The target is Immunity protein 8 from Eubacteriales.

Target sequence: MEDIFYLSTKKINVKDINKIAEKVNVKSTFIPKTLDVLEIEYCDGITASWFNMSLCEFQEPEDEKFLNDNKIEAVFCISHHPRNLKIIMPHIKNVLKEYGGWIGNDNEKFQPWFNLENIESFEYQI

Starting minibinder sequence: SNTPEEERLFQEAKGRMEAVAARAHAEGVSADDLDIALGKIIADFKAKNGNSRDAMELQLLHIRLVKQ

Structure prediction before any mutation:
Amino acid sequence: MEDIFYLSTKKINVKDINKIAEKVNVKSTFIPKTLDVLEIEYCDGITASWFNMSLCEFQEPEDEKFLNDNKIEAVFCISHHPRNLKIIMPHIKNVLKEYGGWIGNDNEKFQPWFNLENIESFEYQI
Amino acid sequence: SNTPEEERLFQEAKGRMEAVAARAHAEGVSADDLDIALGKIIADFKAKNGNSRDAMELQLLHIRLVKQ
């Protein structure tokens, strides 16, 4: 399992991400009643989980400043198997197209970042 | 895992979730009622433990148990 992050300047939730999944004809989706998580099966055996992270979990002053400076309103952790990321990418690109923002990494301040304009650089590395 | 105490709390929450789910499946409890019961266990775990990775692992378990 590996984590990548979607950083959005829009106040969106798992239902918004799910609507975009419908556009790319995923096999199935599931949103539990008591969790802020979207589980997607993209095709047979290829799944990912989109965790809507609470912004208050970024409690350090540097993290709070980072979120404010970039006007970030939502952060999703996308938990996936490394080999599956190419299959997930069409959904990710449509999310970026609809809501803007960036794909980030599990590093300090989620660096490096990729937006819709340069997302091919991220894809090349996977 | 992290410290021994963090690991103990995680395994305790995981074991509780598995036991609740096993009972629910044996008794024919609805997926919605199971979802609610497991969500309470995760909420209690998060109140006691700040490890967000462990919380995400319990959320993945929750999804798996509800979809059974």

Every structure here, and every verdict on whether binding rises, falls or holds, is computed rather than measured.

Q: Are the binder replacements H62L, I63V and K67I together predicted to strengthen or weaken binding?

A: They are predicted to weaken it. In the starting binder's third helix, H62 rests against target L35, I63 against target F30, P32, V37 and E39, and K67 against target F30. The new design cannot be placed reliably on the target, and no single replacement can be blamed. The start remains the parent sequence, the best design so far and the basis for further changes.

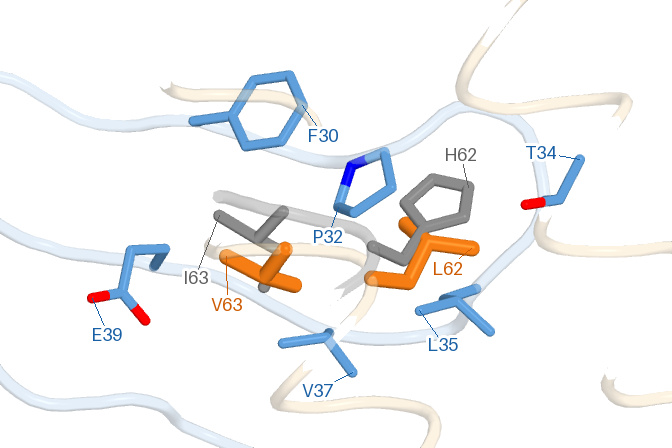
I63V and H62L near target F30, P32, L35 and V37, with old side chains gray, new ones orange and target residues blue. In every panel, a dashed line is a polar contact in that particular model; the text follows the consensus of the predictions, so the two can differ.

Q: Does combining D35S, Q59F and I63V improve affinity?

A: No, predicted affinity drops sharply. Binder D35, in the second helix, hydrogen-bonds to the backbone of target K33 and T34 and to the T34 side chain, while binder Q59 lies against target L35, V37 and F51. Serine may be too short to keep that network, but the binding geometry is uncertain and the other replacements could contribute.

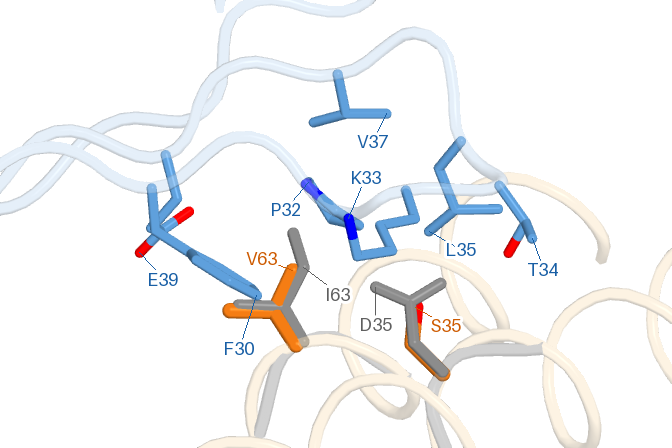
I63V and D35S, overlaid on the parent's pose, near target F30, P32, K33 and T34.

Q: With I36Y, M56R and Q59M, would the binder hold the target more firmly?

A: Yes, it is expected to hold more firmly, and this design becomes the parent sequence. Binder Y36 settles against target T34, which isoleucine only grazes. Binder R56 keeps methionine's contacts with target F51 and C77 and adds a salt bridge to target D3, plausibly because arginine has both a hydrocarbon stem and a positive tip. Binder M59 retains target L35 and F51 but loses V37.

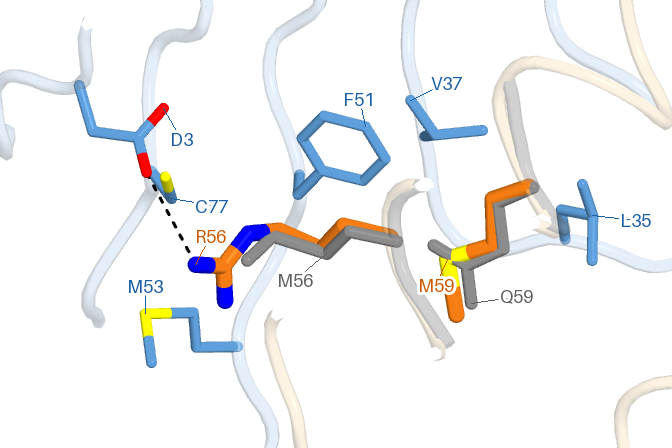
M56R and Q59M beside target D3, L35, F51 and C77.

Q: In which direction, if any, does H62W move binding?

A: Steeply downward, in the prediction. Binder H62 sits against target L35, and with tryptophan no dependable arrangement of the complex emerges. The double ring may be too bulky for this spot.

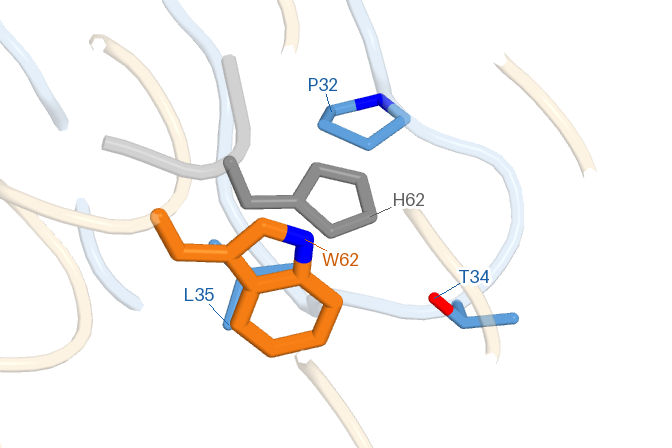
H62W beside target P32, T34 and L35.

Q: Is R56P predicted to strengthen or weaken binding?

A: It is predicted to weaken it greatly, leaving the binder's placement unresolved. Proline cannot supply arginine's salt bridge to target D3 and has little reach toward target F51 and C77. It may also distort the binder's third helix.

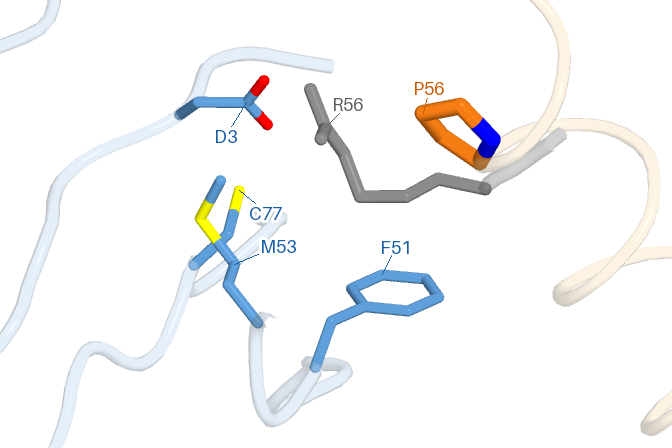
R56P, overlaid on the parent's pose, near target D3, F51 and C77.

Q: Do R53N, R56H and I63V improve affinity?

A: No, computed affinity falls a long way. In the parent sequence, R53 and R56 both form salt bridges with target D3. Losing these positive charges is a plausible cost, but binder I63 is shortened too, and without a trustworthy model of the complex the effects cannot be separated.

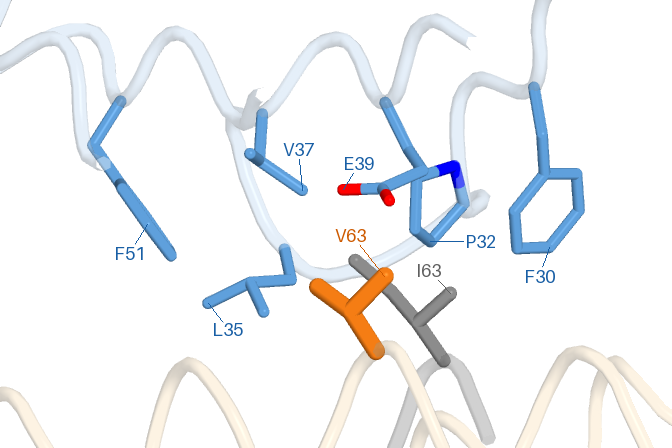
I63V near target F30, P32, V37 and E39.

Q: Would a binder carrying D35E, R56L and I63F grip the target more firmly?

A: No, it is expected to grip far less firmly. The design lengthens the acid that bonds to target K33 and T34, removes a charge paired with target D3, and puts a ring where isoleucine meets target F30, P32, V37 and E39. Any of these could hurt, and the new contacts are too uncertain to say which.

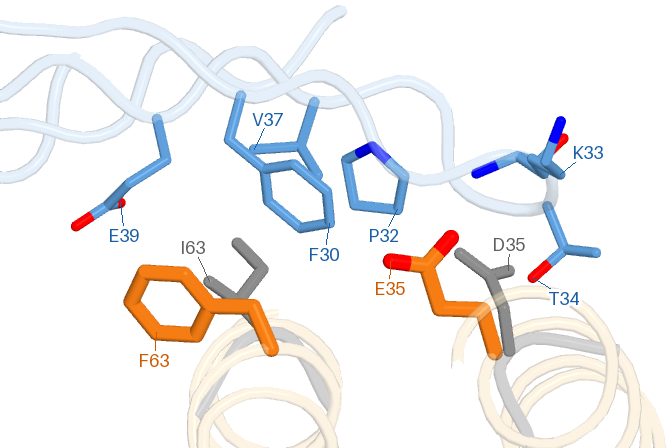
D35E and I63F, overlaid on the parent's pose, near target F30, P32, K33 and T34.

Q: Which way, if either, does binding go with D32M?

A: Downward: predicted binding deteriorates. In the parent sequence, D32 on the second helix touches target K33 and forms a salt bridge with it. Methionine makes no lasting contact with the target, which suggests that an acid suits this lysine better than a neutral, greasy chain does.

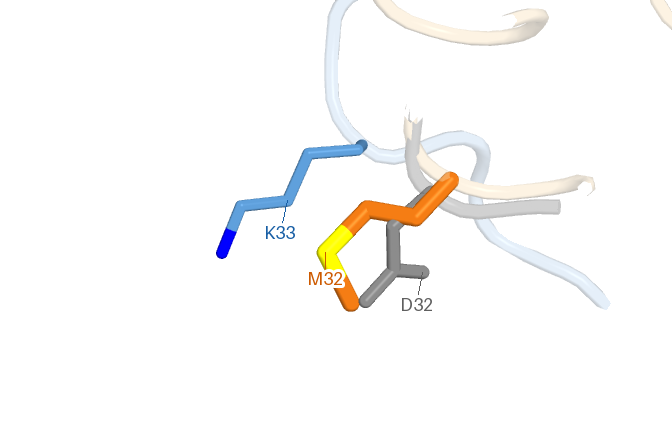
D32M beside target K33.

Q: Is D35I predicted to strengthen or weaken binding?

A: It is predicted to weaken it severely, and the binder finds no well-defined position. Isoleucine's side chain cannot accept the hydrogen bonds that aspartate takes from target K33 and T34. Since nothing else changes, this points to binder D35 as an anchor.

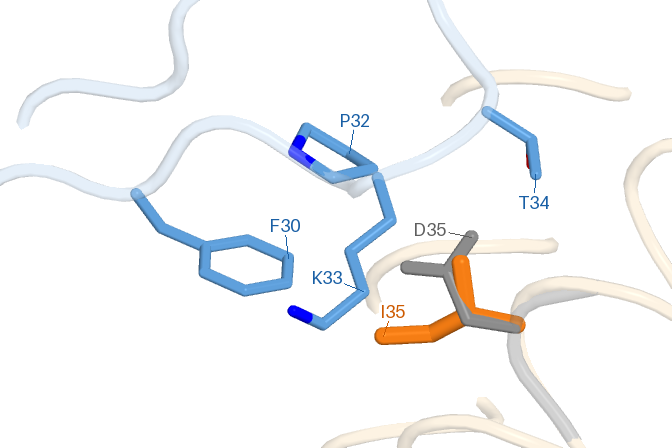
D35I, overlaid on the parent's pose, near target P32, K33 and T34.

Q: Does H62L on its own improve affinity?

A: Yes, predicted affinity improves greatly, and the replacement joins the parent sequence. Binder L62 keeps histidine's contact with target L35 and also reaches target P32, while binder K67 gains a salt bridge to target E39. Leucine probably matches the nonpolar proline and leucine better than polar histidine does. Its earlier poor showing came alongside I63V and K67I and on a different parent, so a losing combination can contain a useful replacement.

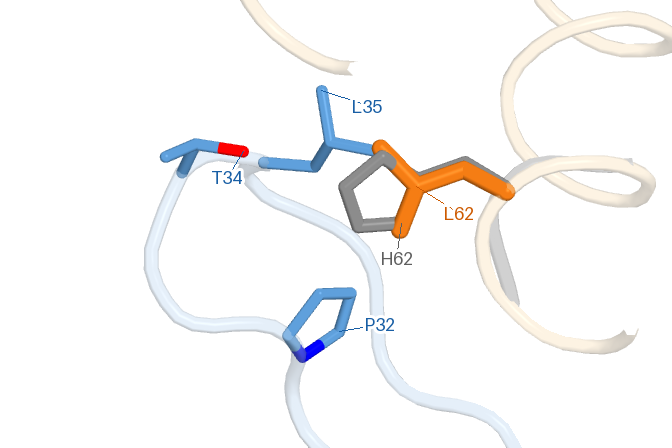
H62L beside target P32, T34 and L35.

Q: With K67Y, would the binder hold on more firmly?

A: No, the modelled hold is much looser. Tyrosine keeps target F30 and adds target P32, but gives up the salt bridge to target E39. Elsewhere, binder D35 and L62 lose touch with target P32, and binder I42 with target L35. New contact between binder D35 and target T34, and a salt bridge from binder K46 to target E57, apparently do not compensate.

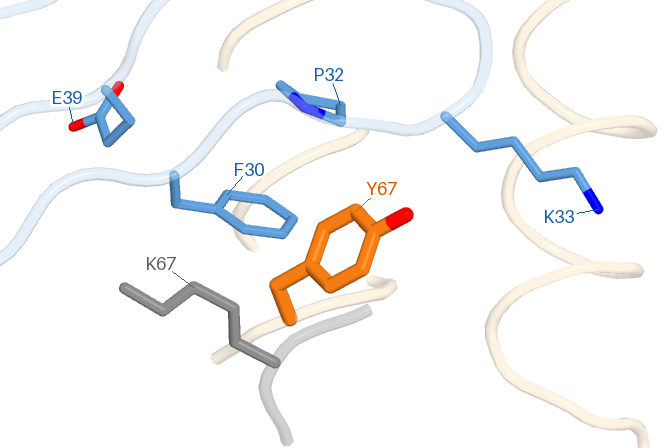
K67Y near target F30, P32 and E39.

Q: What is the direction of any change in binding with K40P?

A: Upward: predicted binding improves, and P40 is carried into the parent sequence. Neither lysine nor proline at this second-helix position engages the target consistently, although binder V66 gains contact with target F30. Proline usually disturbs a helix and might adjust the binder's shape here, but the contacts do not establish the reason.

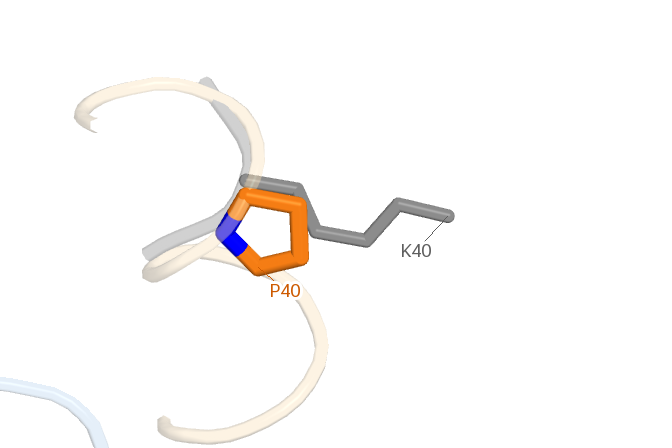
K40P, with no target residue close enough to be drawn.

Q: Is Y36I, a return to the starting residue, predicted to strengthen or weaken binding?

A: It is predicted to weaken it. Binder Y36 now lies against target K33 and T34, whereas isoleucine merely brushes T34. This isolates a contribution from the tyrosine, probably because its longer, flat side chain covers surface that isoleucine cannot reach.

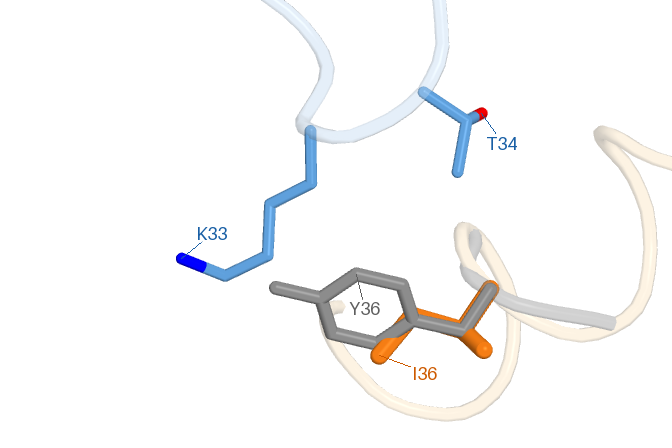
Y36I beside target K33 and T34.

Q: Does I63T improve affinity for the target?

A: No, computed affinity drops heavily. Threonine keeps the contacts with target F30 and P32, but loses target V37 and trades packing against target E39 for a hydrogen bond to it. That bond seems a poor exchange for isoleucine's larger nonpolar surface.

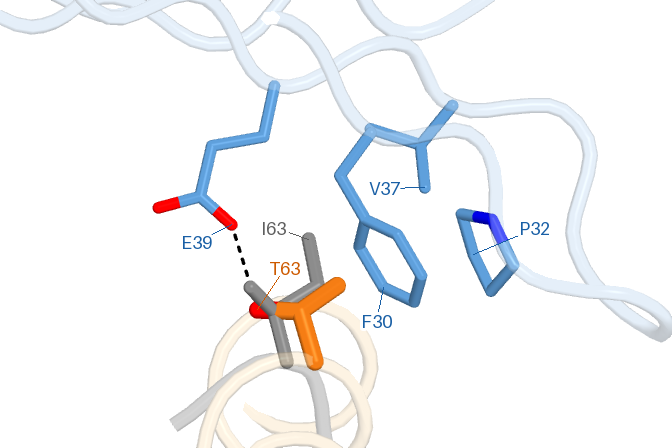
I63T among target F30, P32, V37 and E39.

Q: Would R56E, L60H and L62I give the binder a firmer hold?

A: No, a far weaker one is expected, with no reliable picture of the complex. Binder E56 brings a negative charge to the position facing acidic target D3, H60 puts a polar ring where leucine meets target F51, and I62 changes the branching next to target P32 and L35. Charge repulsion is a reasonable suspect, though it is not tested alone.

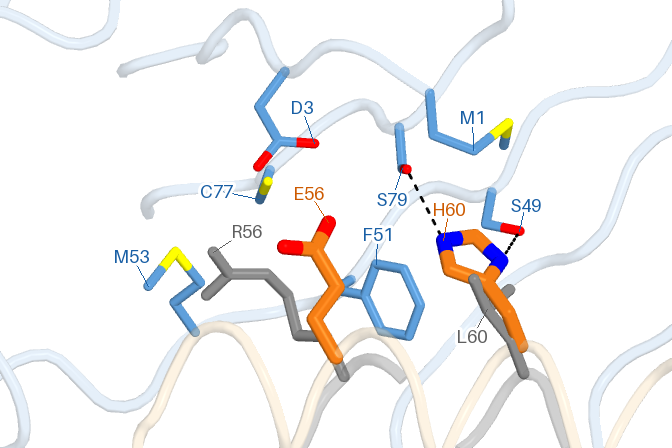
R56E and L60H near target D3, S49, F51 and C77.

Q: In which direction, if any, do D35E, Y36I and P40E take binding?

A: Far downward, by the prediction. Binder E35 keeps side-chain hydrogen bonds to target K33 and T34, but its backbone no longer bonds to T34. Binder I36 only skims target T34, and E40, like proline, has no stable target contact. Binder I42, L62 and V66 lose target L35, P32 and F30 respectively, although binder D32 gains a salt bridge to target K33. The longer glutamate may nudge the binder out of place, but the design also removes the favorable Y36 and P40.

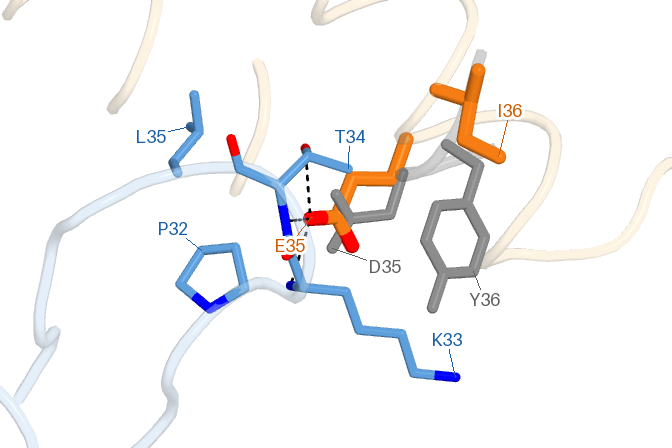
D35E and Y36I beside target P32, K33, T34 and L35.

Q: Is L62Y predicted to strengthen or weaken binding?

A: It is predicted to weaken it drastically. Binder L62 fits against target P32 and L35, while the tyrosine design cannot be positioned with any certainty. Together with the tryptophan result, this suggests that the site has little room for large aromatic rings.

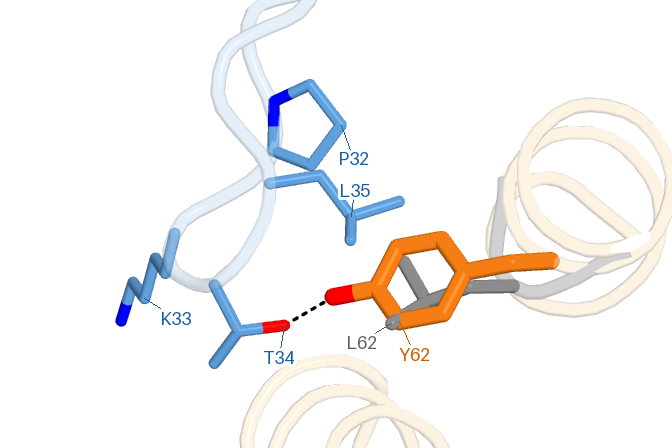
L62Y near target P32, K33, T34 and L35.

Q: Does D35F improve affinity?

A: No, predicted affinity plunges, and how the binder would sit is unclear. Like isoleucine, phenylalanine has no side-chain oxygen to take over aspartate's hydrogen bonds with target K33 and T34, and its ring may also crowd that loop.

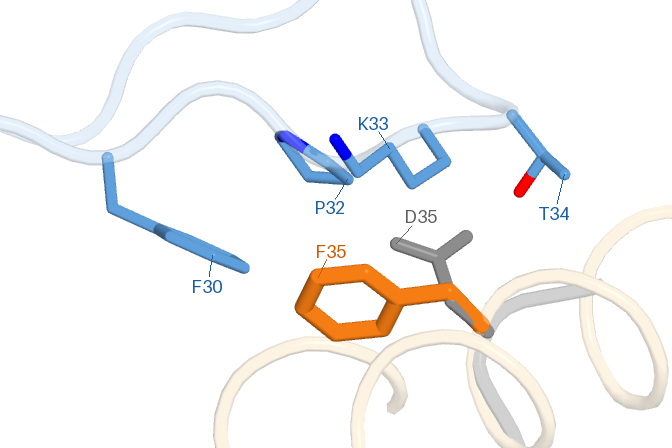
D35F, overlaid on the parent's pose, near target F30, P32, K33 and T34.

Q: Which design is best overall?

A: It is the one carrying I36Y, K40P, M56R, Q59M and H62L. It is predicted to bind far better than the start, and its interface is modelled with confidence.

Final sequence: SNTPEEERLFQEAKGRMEAVAARAHAEGVSADDLDYALGPIIADFKAKNGNSRDARELMLLLIRLVKQ

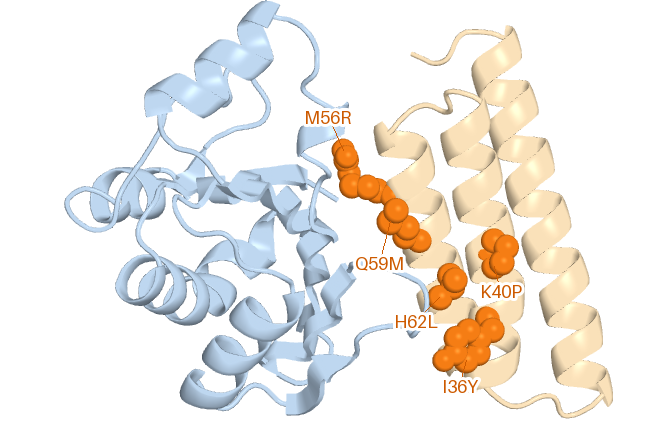
The whole final complex, with the target pale blue, the binder pale orange and side chains that differ from the start as orange spheres.

Q: What does this target want from a binder?

A: Along the binder's second helix, the predictions favor aspartate at 35 to hydrogen-bond with the target's K33 and T34 loop, flanked by an acid at 32 and tyrosine at 36. Proline at 40 is also favored, for unclear reasons.

Along the third helix, they favor leucine at 62 against target P32 and L35, and isoleucine at 63 against target F30, P32 and V37. Binder I42, M59, L60 and V66 extend the nonpolar contact over target L35, F51 and F30, though none is tested alone. Long, positive side chains appear to suit positions 56 and 67, where arginine and lysine each touch a target phenylalanine and pair with target D3 and E39 respectively. Binder R53 adds a salt bridge, to target D106 in the final model.

The predictions argue against hydrophobic replacements at binder positions 32 and 35, proline at 56, large aromatic rings at 62, a smaller polar residue at 63, and tyrosine in place of the charge at 67.